# Nanobody variants against the F-box protein At1g48060

A phenylalanine projecting from a helix is the landmark of this site on At1g48060, an F-box protein from Arabidopsis thaliana. All structures and binding effects described here are predicted by computation, and none has been measured.

Target sequence: MKPQEEEEKNENMARKRSKSSSSLSIPLDIATDIFLRLPAKSVVRFSCVAKHWSSITTAPYFTNSFETRPNLLFFFKEADRFFVVTVPKPNRRPNESVSHTSSQILDSYQTPYPKHSCFTIKTESVHGLICFQRGTKPIVWNPTMRKFKPLRKPDKSWESLTVFLGYDPLERTHKVVAMPCDKASDECRILTLGSADQESWRTVKTNYKHHPSRGNRKNNYGPCRCINGVLYYLAEIDRHRLIGKFAFLGHSNVKNSLPMWVLEGEKKGEWSTYNFLPLSHYDRRLEFHFKLIGITNDGELIYVPNTVFKTFEVIYIDPIRKTFSLVKYEGVADKGFRQRNGLGEDKPLRGIQYSPNHVETLLSL

Starting nanobody: DVQLVESGGGLVQPGGSLRLSCVASGFTFDWLLMGWVRQAPGKGLEWVSVISQKGQKGYADSVKGRFAISRDNAKNTLYLQMNRLKPEDTAVYYCAAQMETIWEGEWTFKYAGQGTQVTVSS

In silico complex, binder last:
């Protein structure tokens, strides 16, 4: 069922119930249940037309209960515009080891690019938010609500730092974690979003002096995950050791395998290595067009094209069941999309970033 | 072993024509987005043209209408036909594959050849 058809059906049901109970408003519990089942853009639209609806959709109970299925977020910049596209994860098809399908994008929009055009982009979405940094200043983005929030510097004396975004499931809050990245340190700064003191950084000691790994490119730090309130990331001690709670995916083509490190016990710090087949095992021709960017919450490997010209295709691989799915997404990169967005037709799209496992959140920044 | 070998450069007078070739080995050619970039003396890399695995083509404004990109998947060969050459087309031309954009929107290529010199002068 299309979201627009479901939305219209729910509106008709609400009007029907309102007529049967005279001209009074719909009971709060019923309205809340209806809104929790709508797409985020429909909830925002209803919030704009009535104060009563806005009070429901901004309440903590509603925003904490509202969550959509994870999707792939695809975004890029051109000139002074920032383009954002959301694409759905494919439906699973049992007993099908190879599939080639087409799908439509879920949503797209553009917004003015934030001032100070040089961001360090972190690609993983954490409970619907993405954290960037501009030099030593963190910036939080809610793609659903289309809002950017710059944060105060974690420490005025730090000349270089890296930020991570985490989510505490007990408090149901996001936390921004900042660390210096030029020198090993046993301190970090933590800021809780959505509290009365969300601009207030607190100091926390870590178990080891360390700093986040830099990777091979400037401002391209290794993978980060937040699992059950624990932040995992790659780190170095004394520049020659890697310490972190979880190194998620290795990218090595030397042994025709894709290693994955899994933390076996959070308190023990022990790691297990699992090896998965590389993309070339499934189709040798694809290894030159696609790169691994992450893994879905369902355990599927996600490969995106190295460049996006006039078509956009994504590969999903279940490494346990050894299934392969290629999805062509319609409504992006093609002539129609470029014309509607004022983009040229002769160049590949530039500056493309991906955030897997993106869920919609109504959290007010 | 992925290799790209360019050929067909040379010295030509303004208004002349050249045809560049790029022979690829070590991969499946018909699944690649391929392209040409160039570097004039003392300048950075400039994108010239791309061709997708499905034959869709794109050109930089400076060469549109004068250059034609094509591919022959059976011979693993990429071509650039350059007509009505101008002195500002003087550059080393590189055949490139597996284009990527990075965080700041810069172009990178995982594979590129050593280049072929094109000089346009009277």
């Amino acid at each position: 069922m299309k979201p627009q058809e479901e939305e219209e059906k729910n509106e008709n049901m609400a009007r029907k119930r309102s007529k049967s109970s005279s001209s009074l408003s719909i009971p709060l519990d019923i309205a809340t249940d209806i809104f929790l089942r709508l797409p985020a853009k429909s909830v925002v639209r209803f919030s704009c037309v009535a104060k009563h609806w806005s009070s429901i959709t901004t309440a903590p109970y509603f925003t904490n209960s509202f969550e959509t299925r994870p999707n792939l977020l695809f975004f890029f910049k051109e000139a002074d515009r920032f383009f954002v596209v959301t694409v759905p994860k494919p439906n699973r098809r049992p007993n099908e080891s190879v599939s080639h399908t087409s799908s439509q994008i879920l949503d797209s929009y553009q917004t003015p690019y934030p001032k100070h055009s040089c961001f360090t982009i972190k690609t993983e979405s954490v409970h619907g938010l993405i954290c960037f940094q501009r030099g030593t200043k963190p910036i939080v983005w809610n793609p659903t609500m289309r809002k950017f929030k710059p944060l105060r510097k974690p420490d005025k004396s730090w000349e270089s730092l890296t930020v991570f975004l985490g989510y505490d499931p007990l408090e149901r809050t996001h936390k921004v974690v900042a660390m210096p990245c030029d020198k090993a340190s046993d301190e970090c700064r933590i800021l809780t979003l959505g509290s009365a003191d969300q601009e207030s950084w607190r100091t926390v000691k870590t178990n080891y002096k360390h700093h986040p790994s830099r990777g091979n490119r400037k401002n391209n730090y290794g993978p980060c995950r937040c699992i059950n309130g624990v932040l995992y990331y790659l780190a170095e001690i004394d520049r020659h050791r890697l310490i972190g709670k979880f190194a998620f995916l290795g990218h090595s083509n030397v042994k025709n395998s894709l290693p994955m490190w899994v933390l076996e016990g959070e308190k023990k710090g022990e790691w297990s290595t699992y090896n998965f087949l590389p993309l070339s095992h499934y189709d040798r021709r694809l290894e030159f067009h696609f790169k691994l960017i992450g893994i879905t919450n369902d355990g599927e490997l996600i490969y995106v094209p190295n460049t996006v010209f006039k078509t956009f295709e994504v590969i999903y691989i279940d490494p346990i069941r050894k299934t392969f799915s290629l999805v062509k997404y319609e409504g992006v990169a093609d002539k129609g999309f470029r014309q509607r967005n004022g983009l040229g037709e002769d160049k590949p799209l530039r500056g493309i970033q991906y955030s897997p496992n993106h869920v919609e959140t109504l959290l007010s920044l | 072993d992925v290799q790209l070998v360019e050929s067909g450069g040379g010295l030509v007078q303004p208004g002349g024509s050249l045809r560049l070739s790029c022979v690829a080995s070590g991969f499946t050619f018909d699944w690649l987005l391929m392209g040409w970039v160039r570097q004039a003396p003392g300048k950075g890399l400039e994108w010239v043209s791309v061709i997708s695995q499905k034959g869709q083509k794109g050109y930089a404004d400076s060469v549109k209408g004068r250059f034609a990109i094509s591919r022959d998947n059976a011979k693993n060969t990429l071509y650039l036909q350059m007509n009505r050459l101008k002195p500002e087309d003087t550059a080393v031309y590189y055949c490139a594959a597996q284009m990527e954009t990075i965080w700041e929107g810069e172009w990178t290529f995982k594979y590129a050849g050593q280049g072929t010199q094109v000089t346009v002068s009277s």

Residues are numbered sequentially along each chain, not by an antibody scheme. Initially, the landmark, target F288, is surrounded by binder V2, F27, L32, Q98 and Y111. Binder L33, V50 and Q56 meet target F309, while binder T101 and W107 lie against the target loop bearing R350. Each step modifies the current lead, the best design so far.

## 1. K54->R/I102->T

Applied to the starting binder, K54->R/I102->T is predicted to be highly beneficial for binding. Binder K54 sits near the like-charged target K328, whereas R54 forms a salt bridge with target E313. Position 102 only grazes target G351 with either residue. Arginine's longer reach may explain the gain, although neither change is tested alone. Both are carried forward.

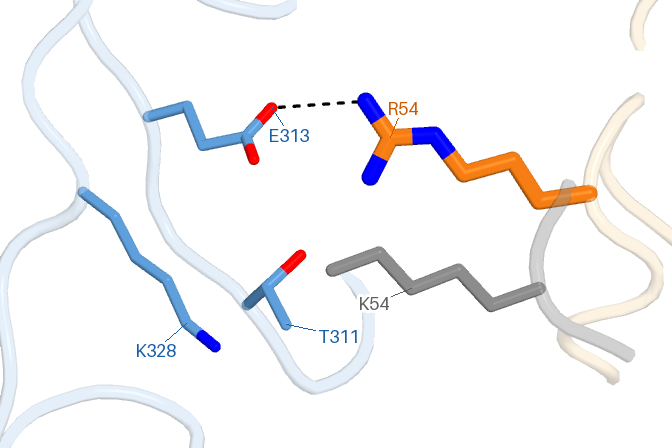
Binder K54->R near target T311, E313 and K328, with the old side chain gray, the new one orange and target residues blue. Here and below, any dashes link polar atoms that lie close in one sampled model; the text counts only contacts that most of the models share.

## 2. M99->E/W103->N

Under M99->E/W103->N, the computed affinity moves sharply downward. Binder M99 has no stable partner, but W103 rests against target I121, K291, I352 and Q353. The variant cannot be placed reliably, so blaming the lost aromatic surface or the added charge is conjecture. The lead is unchanged.

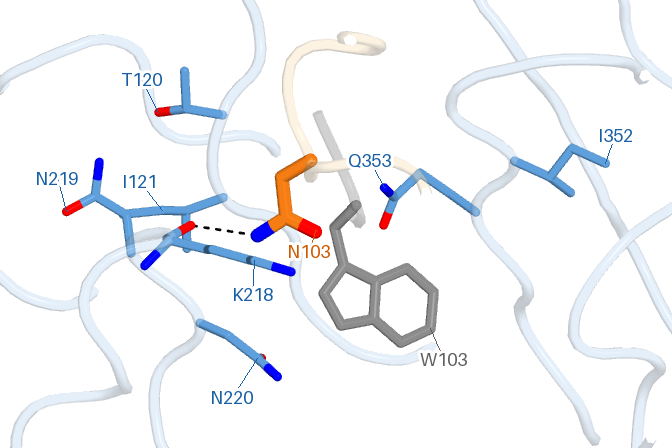
Binder W103->N, with target residues including I121, I352 and Q353.

## 3. K57->F/M99->T

Swapped into the current lead, K57->F/M99->T impairs predicted binding and is dropped. Binder F57 and T99 gain backbone hydrogen bonds to target K310 and N306, respectively, where their predecessors make little contact. However, the nanobody shifts, separating binder W31 from target R284 and F288, and binder Q53 from target H289. These losses may outweigh the new bonds.

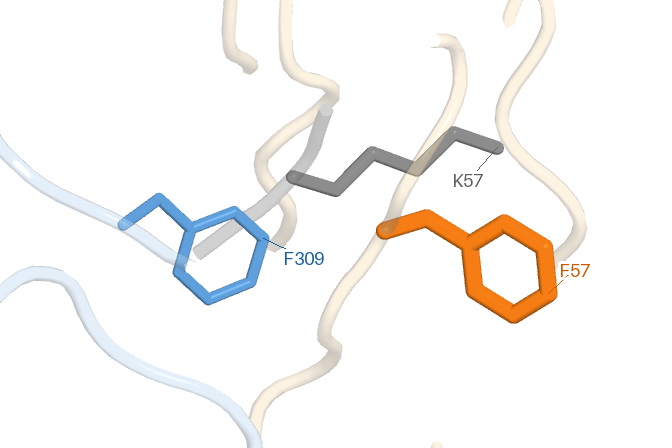
Binder K57->F beside target F309.

## 4. V50->M/T101->S

After V50->M/T101->S, the modelled affinity is about the same. The longer binder M50 reaches target T307 and P348 as well as F309, and binder S101 stays against target R350 while hydrogen bonding to the G351 backbone. Losses elsewhere, including binder L33's contact with target F309, may offset this. Neither change is kept.

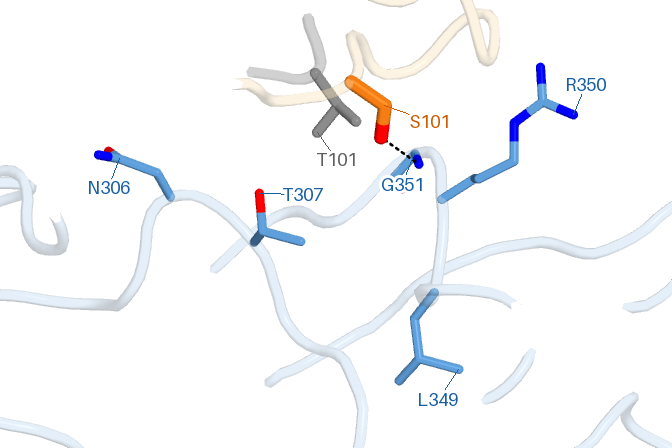
Binder T101->S near target N306, T307 and L349 to G351.

## 5. M99->I/T101->I

M99->I/T101->I, compared with the current lead, is predicted to enhance affinity. Where binder T101 touches only target R350, I101 spans K347, P348 and R350 and pairs backbone to backbone with G351. The pose adjusts, binder I99 gains a backbone hydrogen bond to target T307, and binder V2 and F27 meet target F288. Isoleucine plausibly suits the loop's proline and the aliphatic stems of its basic residues, but credit belongs to the pair. Both changes enter the lead.

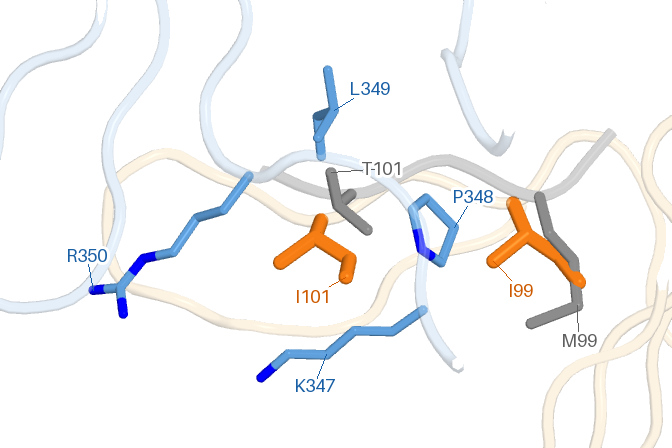
Binder M99->I/T101->I near target K347 to R350, with the old binder laid onto the new pose.

## 6. L32->F/E100->Y

In this binder, L32->F/E100->Y is predicted to be detrimental to binding. Binder L32 contacts target F288 and H289, but F32 retains only F288, which binder V2 and F27 both leave. The bulkier ring may crowd this cluster. Binder position 100 also trades target N306 for T307, so the cause is uncertain. The lead stands.

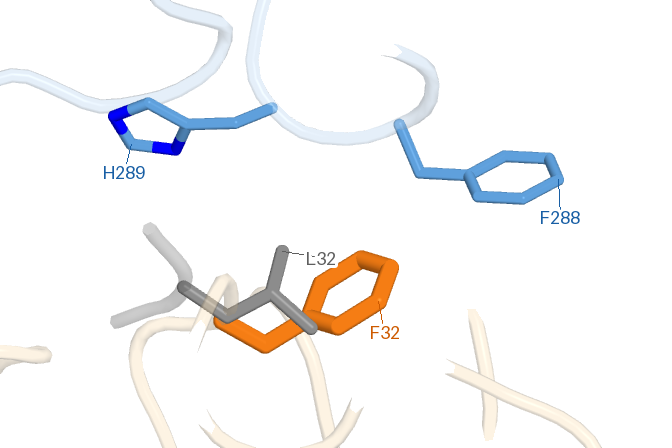
Binder L32->F beside target F288 and H289.

## 7. W103->Y

Under W103->Y, the expected affinity falls steeply. In the current lead, binder W103 lies against target F76, K77, F82, F119 and G351, and its backbone bonds to target R350. The tyrosine variant has no dependable bound pose. This isolated change suggests that the largely aromatic pocket needs the full indole, consistent with step 2. Tryptophan stays.

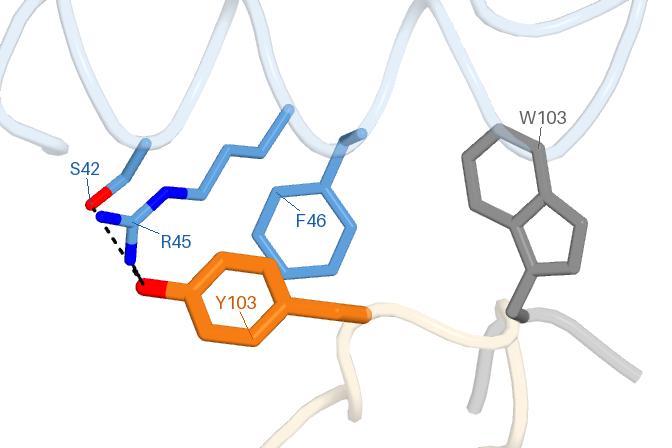
Binder W103->Y with target S42, R45 and F46, the old binder superposed on the new pose.

## 8. L32->F/I99->M

Introduced into the current lead, L32->F/I99->M severely impairs computed binding and is discarded. It alters the leucine lying against target F288 and H289 and the isoleucine whose backbone bonds to target T307. No trustworthy pose emerges to explain the drop. F32 also appears in step 6, though neither variant isolates it.

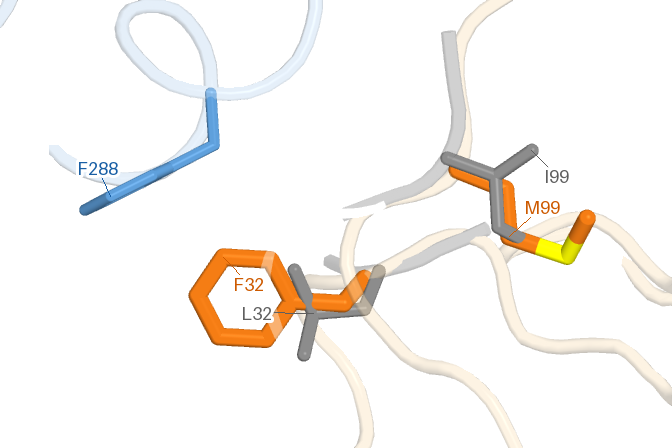
Binder L32->F/I99->M with target F288, the old binder overlaid on the new pose.

## 9. Q56->W/K57->I

After Q56->W/K57->I, the predicted affinity is far lower. Binder Q56 leans on target F309 and K310, while binder K57 skims those residues and the acidic E345 and D346. Hydrophobic replacements may suit this charged edge poorly, but the variant's placement is too uncertain to tell. Neither is retained.

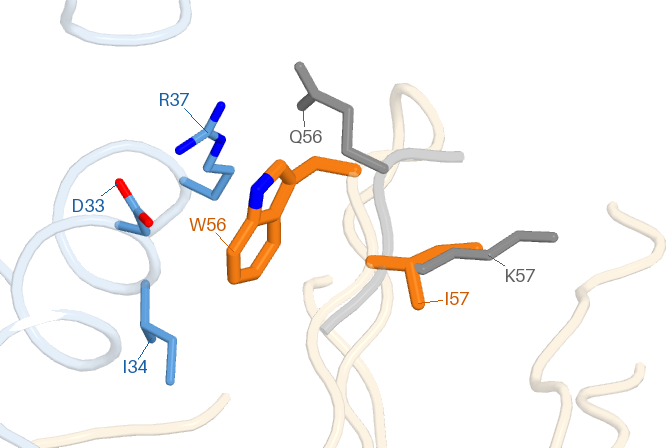
Binder Q56->W/K57->I with target D33, I34 and R37, the old binder laid onto the new pose.

## 10. Q56->N/I101->M

Relative to the current lead, Q56->N/I101->M is predicted to reduce affinity greatly. The shorter asparagine might miss target F309 and K310, and flexible methionine might fit target K347, P348 and R350 less well than branched isoleucine. Without a reliable pose, both remain guesses. The lead holds.

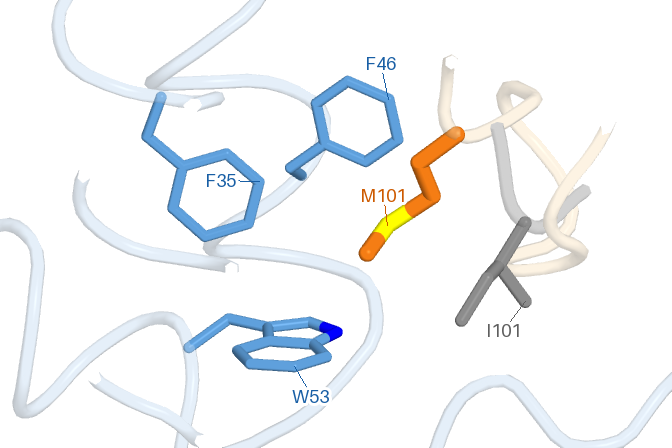
Binder I101->M with target F35, F46 and W53, the old binder superposed on the new pose.

## 11. Q56->E/K110->D

Applied to the current lead, Q56->E/K110->D is predicted to be slightly beneficial. Binder E56, similar in shape to glutamine, stays against target F309 and K310. Binder K110 has no steady partner, whereas D110 forms salt bridges with target R217 and K218, and binder E100 now also pairs with K218. Matching this basic loop with acidic residues probably contributes. Both changes are carried forward.

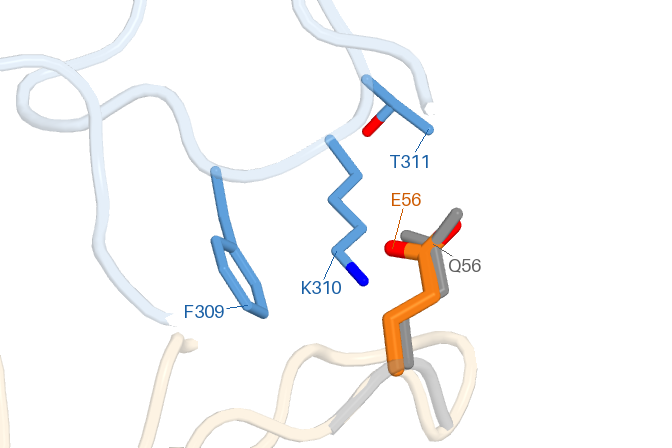
Binder Q56->E beside target F309, K310 and T311.

## 12. R54->W/I101->E

Under R54->W/I101->E, the computed affinity hardly moves. Binder W54 replaces the salt bridge to target E313 with a hydrogen bond and removes a like charge near target K328. Binder E101 forms salt bridges with target K347 and R350 but leaves P348. Binder Q98 loses target F288, and binder E100 its bridge to target K218. Gains and losses seem to cancel, and the lead remains.

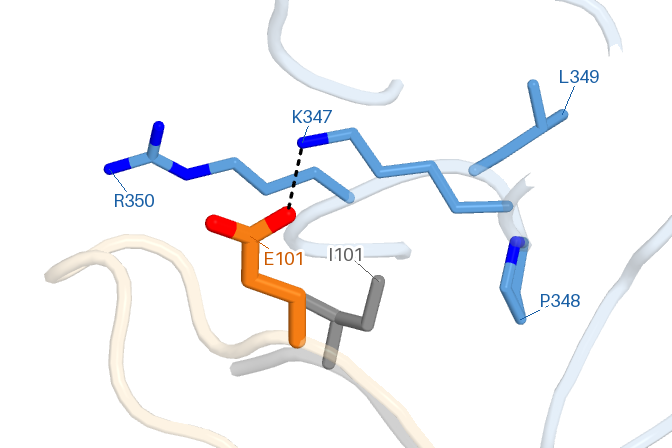
Binder I101->E beside target K347, P348, L349 and R350.

## 13. T102->N/W107->Y

Swapped into the current lead, T102->N/W107->Y weakens predicted binding and is set aside. Binder position 102 remains peripheral, brushing target R350 and G351. Binder W107 covers target K347 and P348, whereas Y107 scarcely reaches K347, making the smaller ring the likelier cause. The salt bridge from binder R54 to target E313 also disappears.

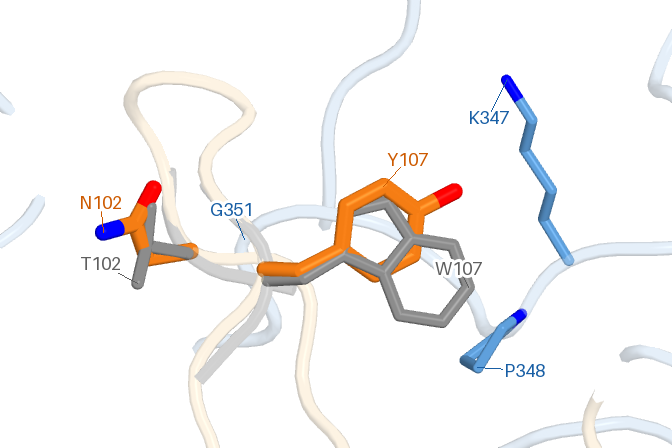
Binder T102->N/W107->Y near target K347, P348 and G351.

## 14. L33->E/V50->M

After L33->E/V50->M, the modelled affinity is much lower. Binder L33 nestles among target T307, F309 and P348, while E33 offers only a hydrogen bond to T307. Binder M50 adds contact with T307, but the pose shifts and binder F27 leaves target F288. Since M50 is tolerated in step 4, a charge in this nonpolar patch is the more probable problem. Neither change is kept.

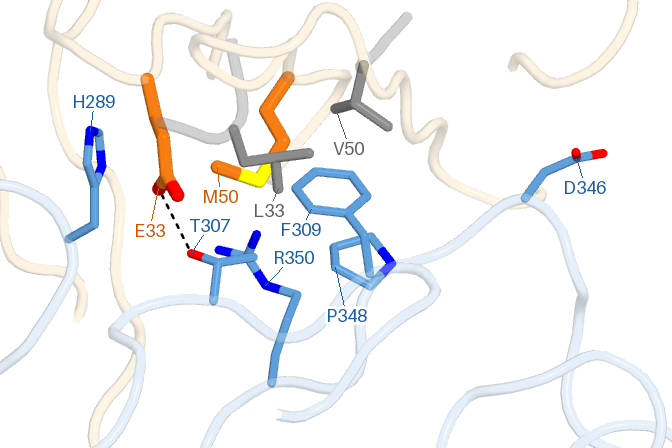
Binder L33->E/V50->M, with target residues including T307, F309 and P348.

## The best design and what the target favors

The best design is that of step 11, carrying K54->R/Q56->E/M99->I/T101->I/I102->T/K110->D. It has a confidently modelled interface and is predicted to bind far better than the start.

Final nanobody: DVQLVESGGGLVQPGGSLRLSCVASGFTFDWLLMGWVRQAPGKGLEWVSVISQRGEKGYADSVKGRFAISRDNAKNTLYLQMNRLKPEDTAVYYCAAQIEITWEGEWTFDYAGQGTQVTVSS

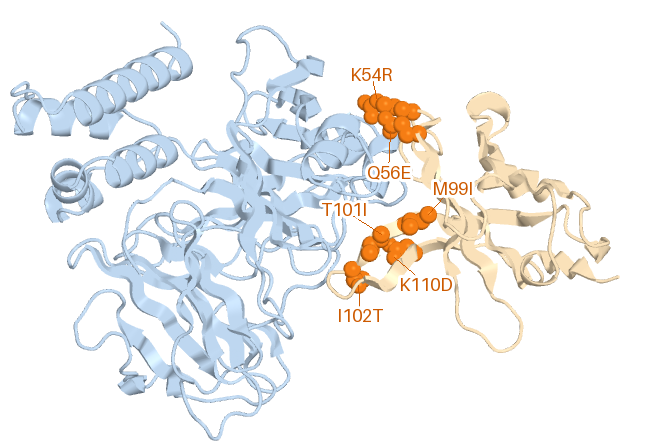
The final complex, with the target pale blue, the binder pale orange and side chains that differ from the start as orange spheres.

The predictions favor closely fitted hydrophobic contacts. The clearest preference is for tryptophan at binder position 103, which ends up against target K77, F82, Y113 and F119. Paired changes also point to binder L32 at target F288, alongside the unvaried F27, Q98 and Y111; binder L33 at target F309; and binder I101 and W107 over target K347 and P348. Binder I99, favored together with I101, contacts the target through its backbone.

Around these contacts, the predictions favor complementary polar groups: a binder residue at 54 able to bond with target E313, glutamine or glutamate at 56 beside target K310, and acidic residues at 100 and 110 facing the target's R217 and K218 loop. They disfavor variants that shrink binder W103 or W107, enlarge L32, put a charge at 33, or make 57 hydrophobic, although only the effect at 103 is established by a single change.